Biochemist: Which surface of the target, the methylated-DNA--protein-cysteine methyltransferase of Arachidicoccus soli, does this 69-residue minibinder cover?

The target sequence is: MIFRRKQSNIAFSKKSSISRYYITFTKDTMLYYSYIETPVGLMQIEANEVATTSILFVDEKEDDIEESSLTKMAAKQLNEYFDKKRKSFNIPLAIDGSAFQQSVWEHVEGIPFGKTATYLHVSKQLNNAGSVRAVGAANGKNRFAIVIPCHRVIAANGGLTGYAWGLWRKEWLLQHEGVIKQTKLFD

The starting binder is: MSEKEKIKEELEKIKDELMKIHFDLAKQLNKVANDKSEEGKEKRKELLKIIKEVIEIMIAVQEALDKLQ

Backbone model:
Amino acid sequence: MIFRRKQSNIAFSKKSSISRYYITFTKDTMLYYSYIETPVGLMQIEANEVATTSILFVDEKEDDIEESSLTKMAAKQLNEYFDKKRKSFNIPLAIDGSAFQQSVWEHVEGIPFGKTATYLHVSKQLNNAGSVRAVGAANGKNRFAIVIPCHRVIAANGGLTGYAWGLWRKEWLLQHEGVIKQTKLFD
Amino acid sequence: MSEKEKIKEELEKIKDELMKIHFDLAKQLNKVANDKSEEGKEKRKELLKIIKEVIEIMIAVQEALDKLQ
């Protein structure tokens, strides 16, 4: 409902350039990594010298990695999210994807902590109601877990349907944000 | 609004402005990403230096916010 009430229309009617721009970096730049332990698994943060290039759930740490100020900053913000001290992120992202994928991720990024949108709602914001499957596919290619919050996109019937890093993580994140009642406390 | 909350609000605004500055610098870097001339190489080097400094300022502002908790 909220996302259907013209928020994107208001942004475009101001004639400002609010679309995210592709940040393309040379492939020969050095990569930096930080890792955080979370209730839903080990996360790897990857960045070049300019921006964060991925945030993924991984099984184990890589050896012989170097951290940067940027990967440490992103790690700190993600730890704060898990500690319920942060609800939004201030992390430079290097977005790489098709024009359609970027438009999906831009709308998904706008979904606030503790709120959800349906795949249909996101599809309608892209002026293509028939692209529910395409929105789901784009979310499956998201390289920025939590920070681009595809876990907040659900089916119209309330079903979680899919998540690039497993439905159990999606369920946990939604419980963490207060969208779903937390039943694990009574197991 | 308390004096502490006013300072926090101003620091949050500065963080938002720093993100906008970073984004603009990254756009400038993209424009010269494939420029093979010596001028292009020097511009990328200059932009990367400035971007690194902006990132350090963003971190410092967040550290100041943390101390106000």

Structural biologist: A helix and its neighbouring loops. The target helix presents Leu70 and Met73 among polar residues such as Ser69, Lys76 and Glu80, while the loops supply Tyr21, Val50, Arg86, Asn90 and Pro92. Two binder helices lie across this surface. All structures and binding outcomes here are computed, not measured. Each step is compared with the reference, the best design up to that point.

Biochemist: Up, down or flat: what does p.Lys15Gln in the binder do to predicted binding?

Structural biologist: Up, so this becomes the reference. Lys15, on the first helix, rests against target Asn90 with its positive charge near target Arg86. Glutamine keeps the Asn90 contact and is neutral, so relief of repulsion is the likely reason.

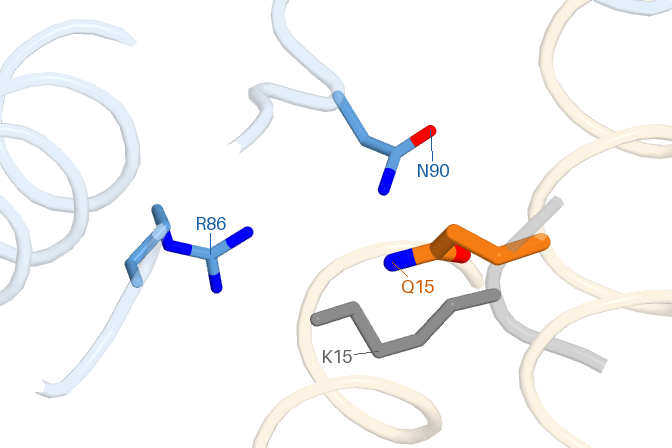
The p.Lys15Gln site with target Arg86 and Asn90, showing the old side chain in gray, the new in orange and target residues in blue. Dashes in these pictures mark polar contacts in a single prediction; only those that persist from model to model count as bonds in the text.

Biochemist: Is p.Phe23His/p.Asn30Ser/p.Glu56Asp an improvement on the reference?

Structural biologist: No, it is a predicted step backward. Phe23 lies against target Arg20 and Tyr21, and histidine keeps only Tyr21. On the second helix, the shorter Asp56 loses glutamate's hydrogen bond to target Ser69. Position 30 only grazes the target either way. The binder also shifts, so the cause is hard to assign.

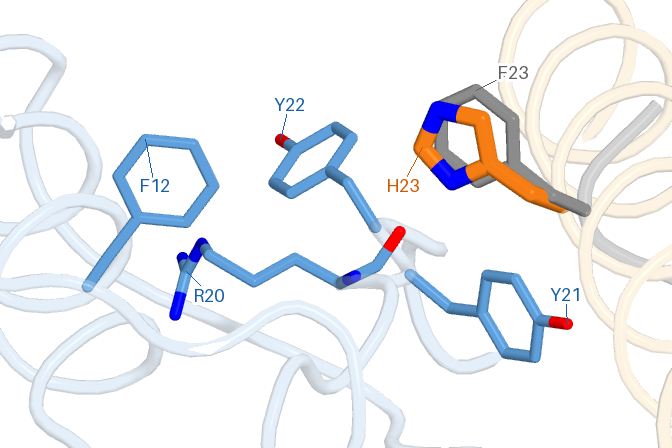
The p.Phe23His site with target Arg20 and Tyr21.

Biochemist: Consider p.Phe23His/p.Asn30Ser/p.Glu38Asp. Does it raise, lower or preserve predicted binding?

Structural biologist: It lowers it. The binder moves again, leaving His23 and Ser30 without lasting contacts, and position 38 has none before or after. Glu56 is retained here, so the mutations shared with the previous step come under suspicion, though neither is isolated.

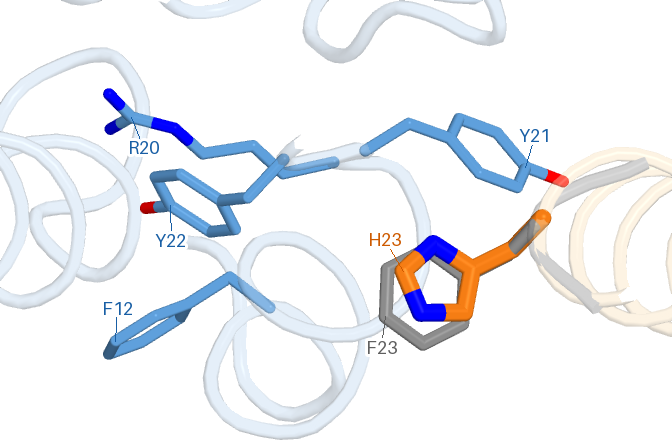
The p.Phe23His site with target Phe12, Arg20, Tyr21 and Tyr22.

Biochemist: Which way does the prediction go for p.His22Phe/p.Arg44Thr/p.Gln62Ala?

Structural biologist: Sharply down, with no reliable placement of the binder. In the reference, His22 sits against target Val50 and Pro92 and hydrogen-bonds to the Val50 backbone, while Gln62 bonds to target Arg86. Neither phenylalanine nor alanine can make such a side-chain bond, which may explain the drop. Arg44 has no stable contact to lose.

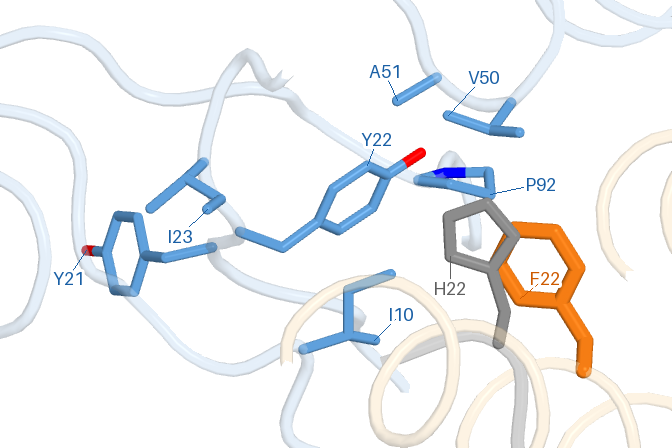
The p.His22Phe site with target Val50 and Pro92.

Biochemist: Does p.Met19Trp/p.Ile51Pro/p.Ile55Tyr improve on the reference?

Structural biologist: No, it is predicted to be far worse, and its position is uncertain. Three hydrophobic contacts are altered together: Met19 with target Asn90, Ile91 and Pro92, Ile51 with target Val50, and Ile55 with target Leu70. The large rings may not fit, and proline probably disrupts the second helix.

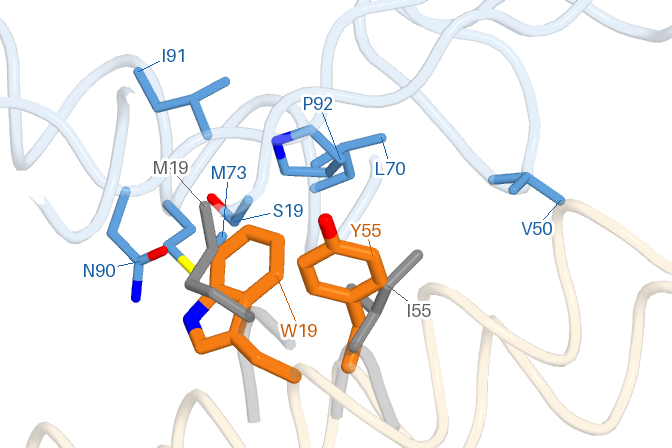
The p.Met19Trp and p.Ile55Tyr sites with target Leu70, Asn90, Ile91 and Pro92.

Biochemist: Does p.Met19Tyr/p.Asn30His/p.Gln69Glu raise, lower or preserve expected binding?

Structural biologist: It roughly preserves it, and the reference stays. Tyr19 keeps methionine's packing with target Asn90 and Pro92, and hydrogen-bonds to Asn90 and the Ile91 backbone. Binder positions 30 and 69 lose their faint contacts. As the binder shifts, its Asp66 gains a salt bridge to target Arg86, but its His22 and Met58 leave Pro92. Gains and losses seem to cancel.

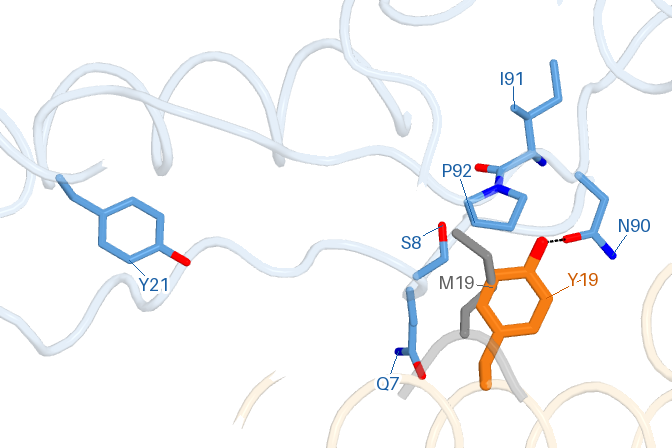
The p.Met19Tyr site with target Asn90, Ile91 and Pro92.

Biochemist: Up, down or flat for p.Phe23Ala/p.Ala26Ile/p.Ile51Arg?

Structural biologist: Far down in the prediction, with no dependable binding arrangement. Alanine removes the ring that meets target Arg20 and Tyr21, isoleucine adds bulk where Ala26 touches target Ile23, and arginine brings charge to a hydrophobic contact with target Val50. Any of these could be responsible.

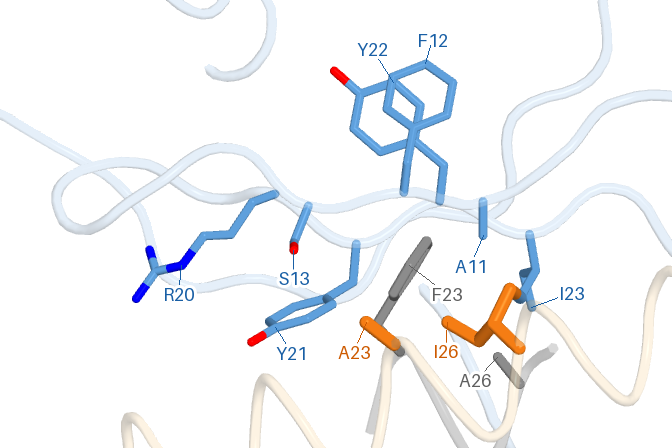
The p.Phe23Ala and p.Ala26Ile sites with target Arg20, Tyr21 and Ile23.

Biochemist: Is p.Leu48Gly/p.Glu56Pro/p.Asp66Glu an improvement?

Structural biologist: No, it is a large predicted setback. Gly48 gives up a light touch on target Val50, and Pro56 loses the bond to target Ser69. Glu66 keeps aspartate's salt bridge to target Lys76 and adds packing there, though it remains near the like-charged target Glu80. The binder shifts, and I suspect glycine and proline, both poor helix formers, unsettle the second helix.

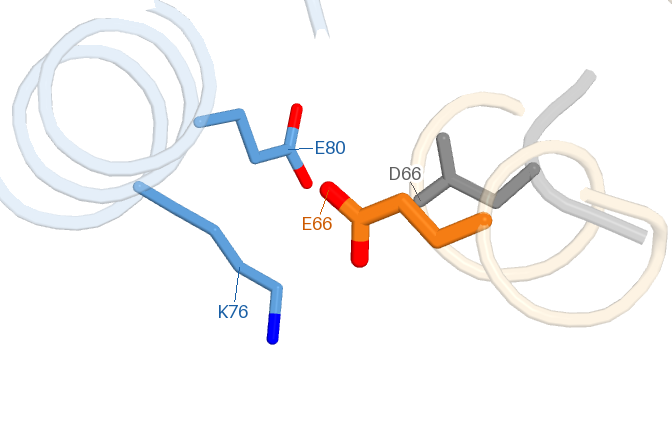
The p.Asp66Glu site with target Lys76 and Glu80.

Biochemist: Consider p.Met19Tyr/p.Phe23His/p.Ile59Leu. Is binding expected to rise, fall or hold?

Structural biologist: To fall. Tyr19 adds hydrogen bonds to target Asn90 and Ile91, and Leu59 meets target Ser69 and Met73 as isoleucine does. But His23 lacks phenylalanine's contacts, and binder Gln62 loses its bond to target Arg86. Those losses may outweigh the new bonds.

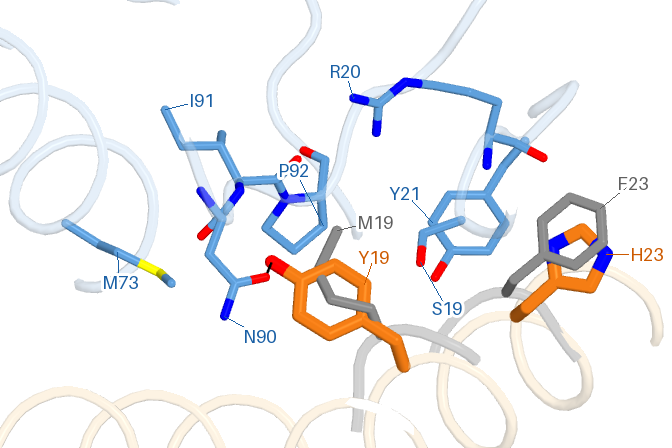
The p.Met19Tyr and p.Phe23His sites with target Arg20, Tyr21, Asn90 and Ile91.

Biochemist: Does predicted binding go up, down or stay flat with p.Gln62Leu/p.Glu63Asn/p.Asp66Glu?

Structural biologist: Up, and all three enter the reference. Leu62 trades glutamine's hydrogen bond to target Arg86 for packing against target Met73 and Gln77. Asn63 brushes target Lys76, where glutamate makes no lasting contact, and Glu66 maintains the Lys76 salt bridge. Covering the hydrophobic methionine is a plausible benefit, but the mutations share the credit.

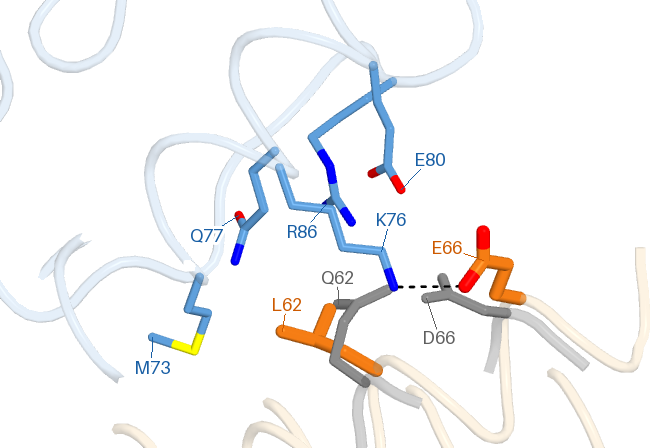
The p.Gln62Leu and p.Asp66Glu sites with target Met73, Lys76, Gln77 and Arg86.

Biochemist: Does p.Ile55Met improve on that reference?

Structural biologist: No, it is predicted to be much worse. Both side chains touch target Leu70, so the contacts alone do not explain it. Perhaps the longer methionine needs more room than this spot offers.

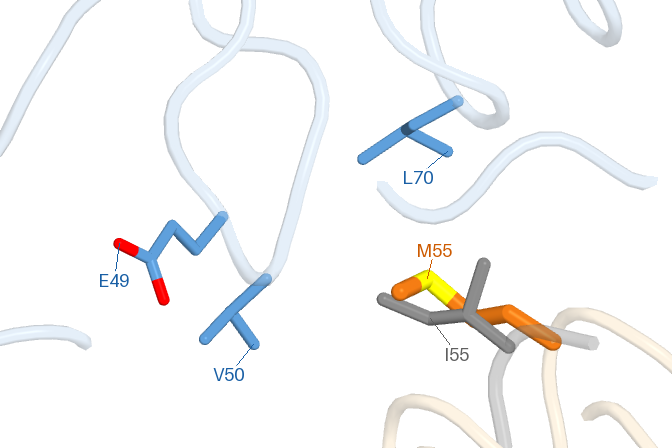
The p.Ile55Met site with target Glu49, Val50 and Leu70.

Biochemist: Does p.Ile14Arg raise, lower or preserve modelled binding?

Structural biologist: It preserves it, and is not kept. Neither residue at this first-helix position engages the target, which probably explains the tolerance. Elsewhere, binder Ala33 loses touch with target Phe25 at no evident cost.

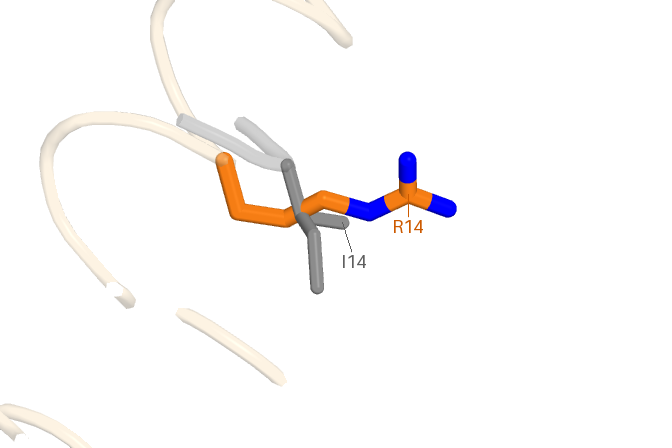
The p.Ile14Arg site, with no target residue near enough to draw.

Biochemist: Up, down or flat for p.Phe23His/p.Ile55Ala/p.Ile59Leu?

Structural biologist: Predicted binding goes up, making this the reference. Ala55 still touches target Leu70, and Leu59 adds target Lys72 to the Ser69 and Met73 contacts. His23 trades phenylalanine's packing for a graze of target Ser19 and Tyr21. Binder Gln15 leaves target Asn90, binder Lys52 loses its salt bridge to target Glu49, and binder Glu56 its bond to Ser69, so the gain is not obvious from the contacts.

A smaller residue at 55 may let the helix settle better. His23 and Leu59 appear together in an earlier, poorer variant, but that one also differs at other positions, so alanine's role remains an inference.

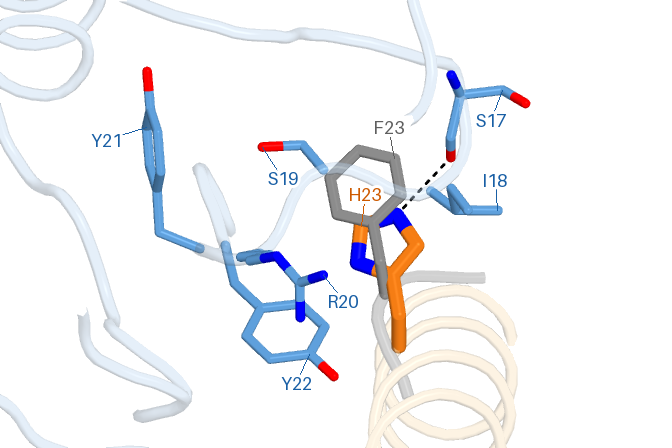
The p.Phe23His site with target Ser19, Arg20 and Tyr21.

Biochemist: Is p.Asn34Ser/p.Leu48Tyr/p.Leu62Asp an improvement?

Structural biologist: No, the prediction is worse. Loop position 34 stays off the target, and Tyr48 rests on target Glu49, which leucine only skims. Asp62 retains the target Met73 contact and replaces leucine's other packing with salt bridges to target Lys76 and Arg86 and a hydrogen bond to Gln77. It also sits near target Glu80. Repulsion and the cost of shedding water from a charge may outweigh those bonds.

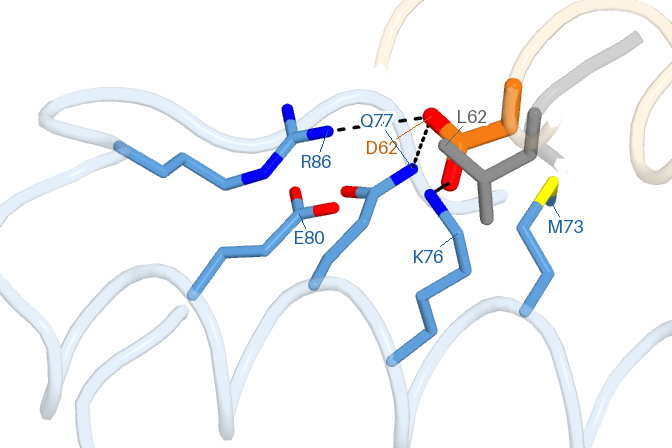
The p.Leu62Asp site with target Met73, Lys76, Gln77, Glu80 and Arg86.

Biochemist: Consider p.Asn30Ser alone. Does it raise, lower or preserve predicted binding?

Structural biologist: It preserves it, leaving the reference unchanged. Asparagine grazes target Thr24 and serine grazes target Ile23, so this edge of the first helix seems to contribute little.

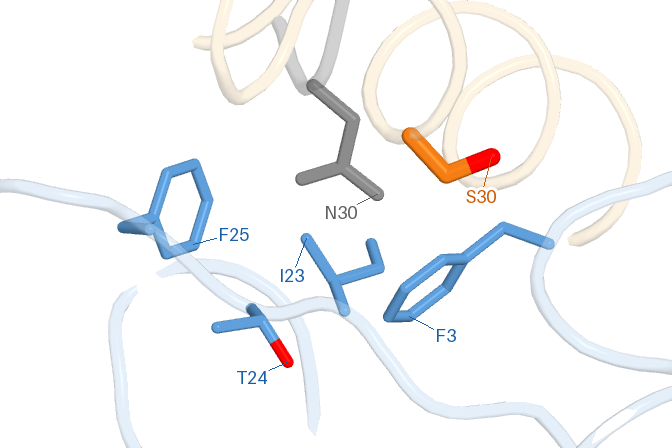
The p.Asn30Ser site with target Ile23, Thr24 and Phe25.

Biochemist: Which way does p.Leu48Ile move the prediction?

Structural biologist: It is about flat, so leucine stays. Isoleucine turns light contacts with target Glu49 and Val50 into packing with Phe25 and Glu49. Binder Leu29 reaches Val50, and binder Lys52 regains its Glu49 salt bridge. Added contacts need not mean stronger predicted binding.

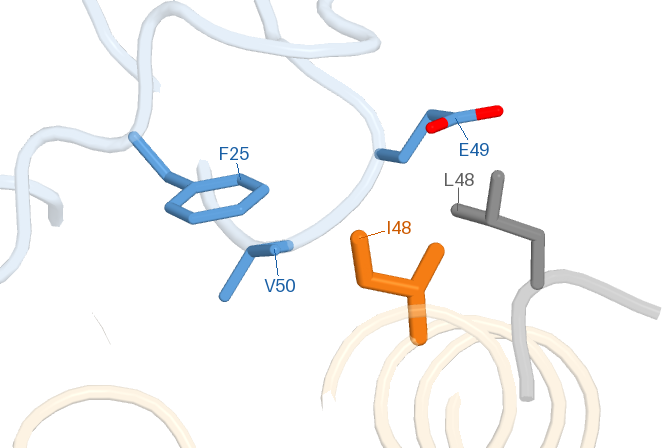
The p.Leu48Ile site with target Phe25, Glu49 and Val50.

Biochemist: Does p.Leu62Tyr improve on the reference?

Structural biologist: No, it is a large step backward in the prediction. Tyrosine still lies against target Lys76 and Gln77 and hydrogen-bonds to target Glu80, but it loses Met73. Binder Leu59 also picks up packing with Lys76 as binder Glu66 loses it. The rigid ring probably fits this patch less well than leucine.

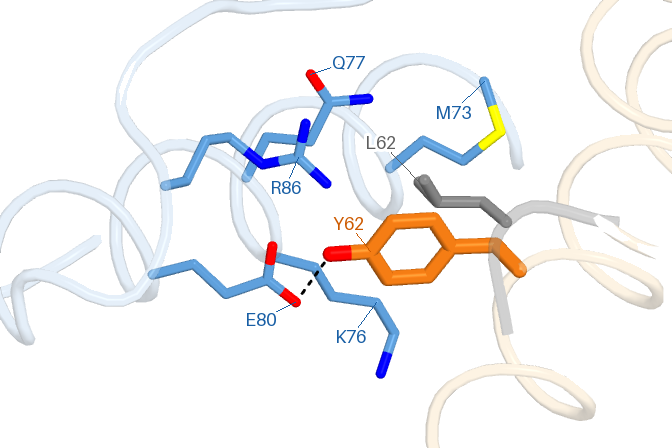
The p.Leu62Tyr site with target Met73, Lys76, Gln77 and Glu80.

Biochemist: Does p.Lys27Asn/p.Asn63Trp/p.Glu66Trp raise, lower or preserve expected binding?

Structural biologist: It lowers it greatly. Position 27 stays clear of the target. Both tryptophans lean on target Lys76, and Trp66 also on target Glu80, but the Glu66 salt bridge is gone. Bulky rings appear to be a poor substitute for a complementary charge here.

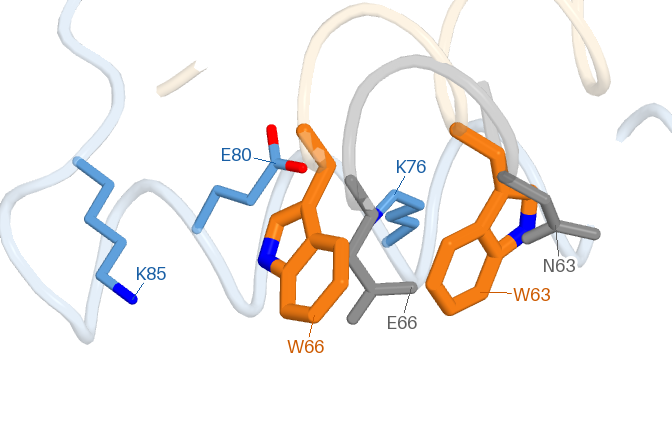
The p.Asn63Trp and p.Glu66Trp sites with target Lys76, Glu80 and Lys85.

Biochemist: Which design is best overall?

Structural biologist: The one carrying p.Lys15Gln/p.Phe23His/p.Ile55Ala/p.Ile59Leu/p.Gln62Leu/p.Glu63Asn/p.Asp66Glu. It is predicted to bind far better than the start, with a confidently modelled interface.

Its sequence is: MSEKEKIKEELEKIQDELMKIHHDLAKQLNKVANDKSEEGKEKRKELLKIIKEVAEIMLAVLNALEKLQ

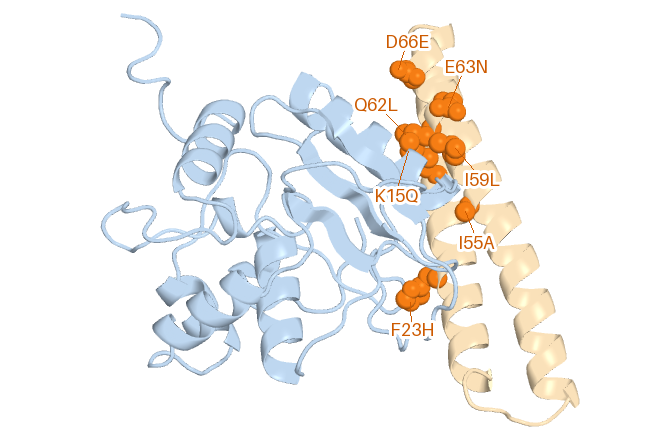
The final complex, with the target pale blue, the binder pale orange and side chains that differ from the start as orange spheres.

Biochemist: So what does this target want from a binder?

Structural biologist: The predictions favor a compact hydrophobic face with a few polar partners. On the binder's first helix, Met19 covers target Asn90 and Pro92, and His22 combines packing with a hydrogen bond to the target Val50 backbone. Neutral glutamine is preferred to lysine at 15, near target Arg86. In the binder's loop, Ala33 touches target Phe25.

On the second helix, they favor a small residue at 55 facing target Leu70, with Met58, Leu59 and Leu62 around target Met73, and an acid at 66 paired with target Lys76. Most of these preferences come from combined mutations or retained residues, so they are provisional.

The clearest things to avoid are methionine at 55 and tyrosine at 62, each strongly unfavorable alone in the predictions. Less certainly, they argue against aspartate at 62, tryptophans at 63 and 66, and proline or glycine within the second helix.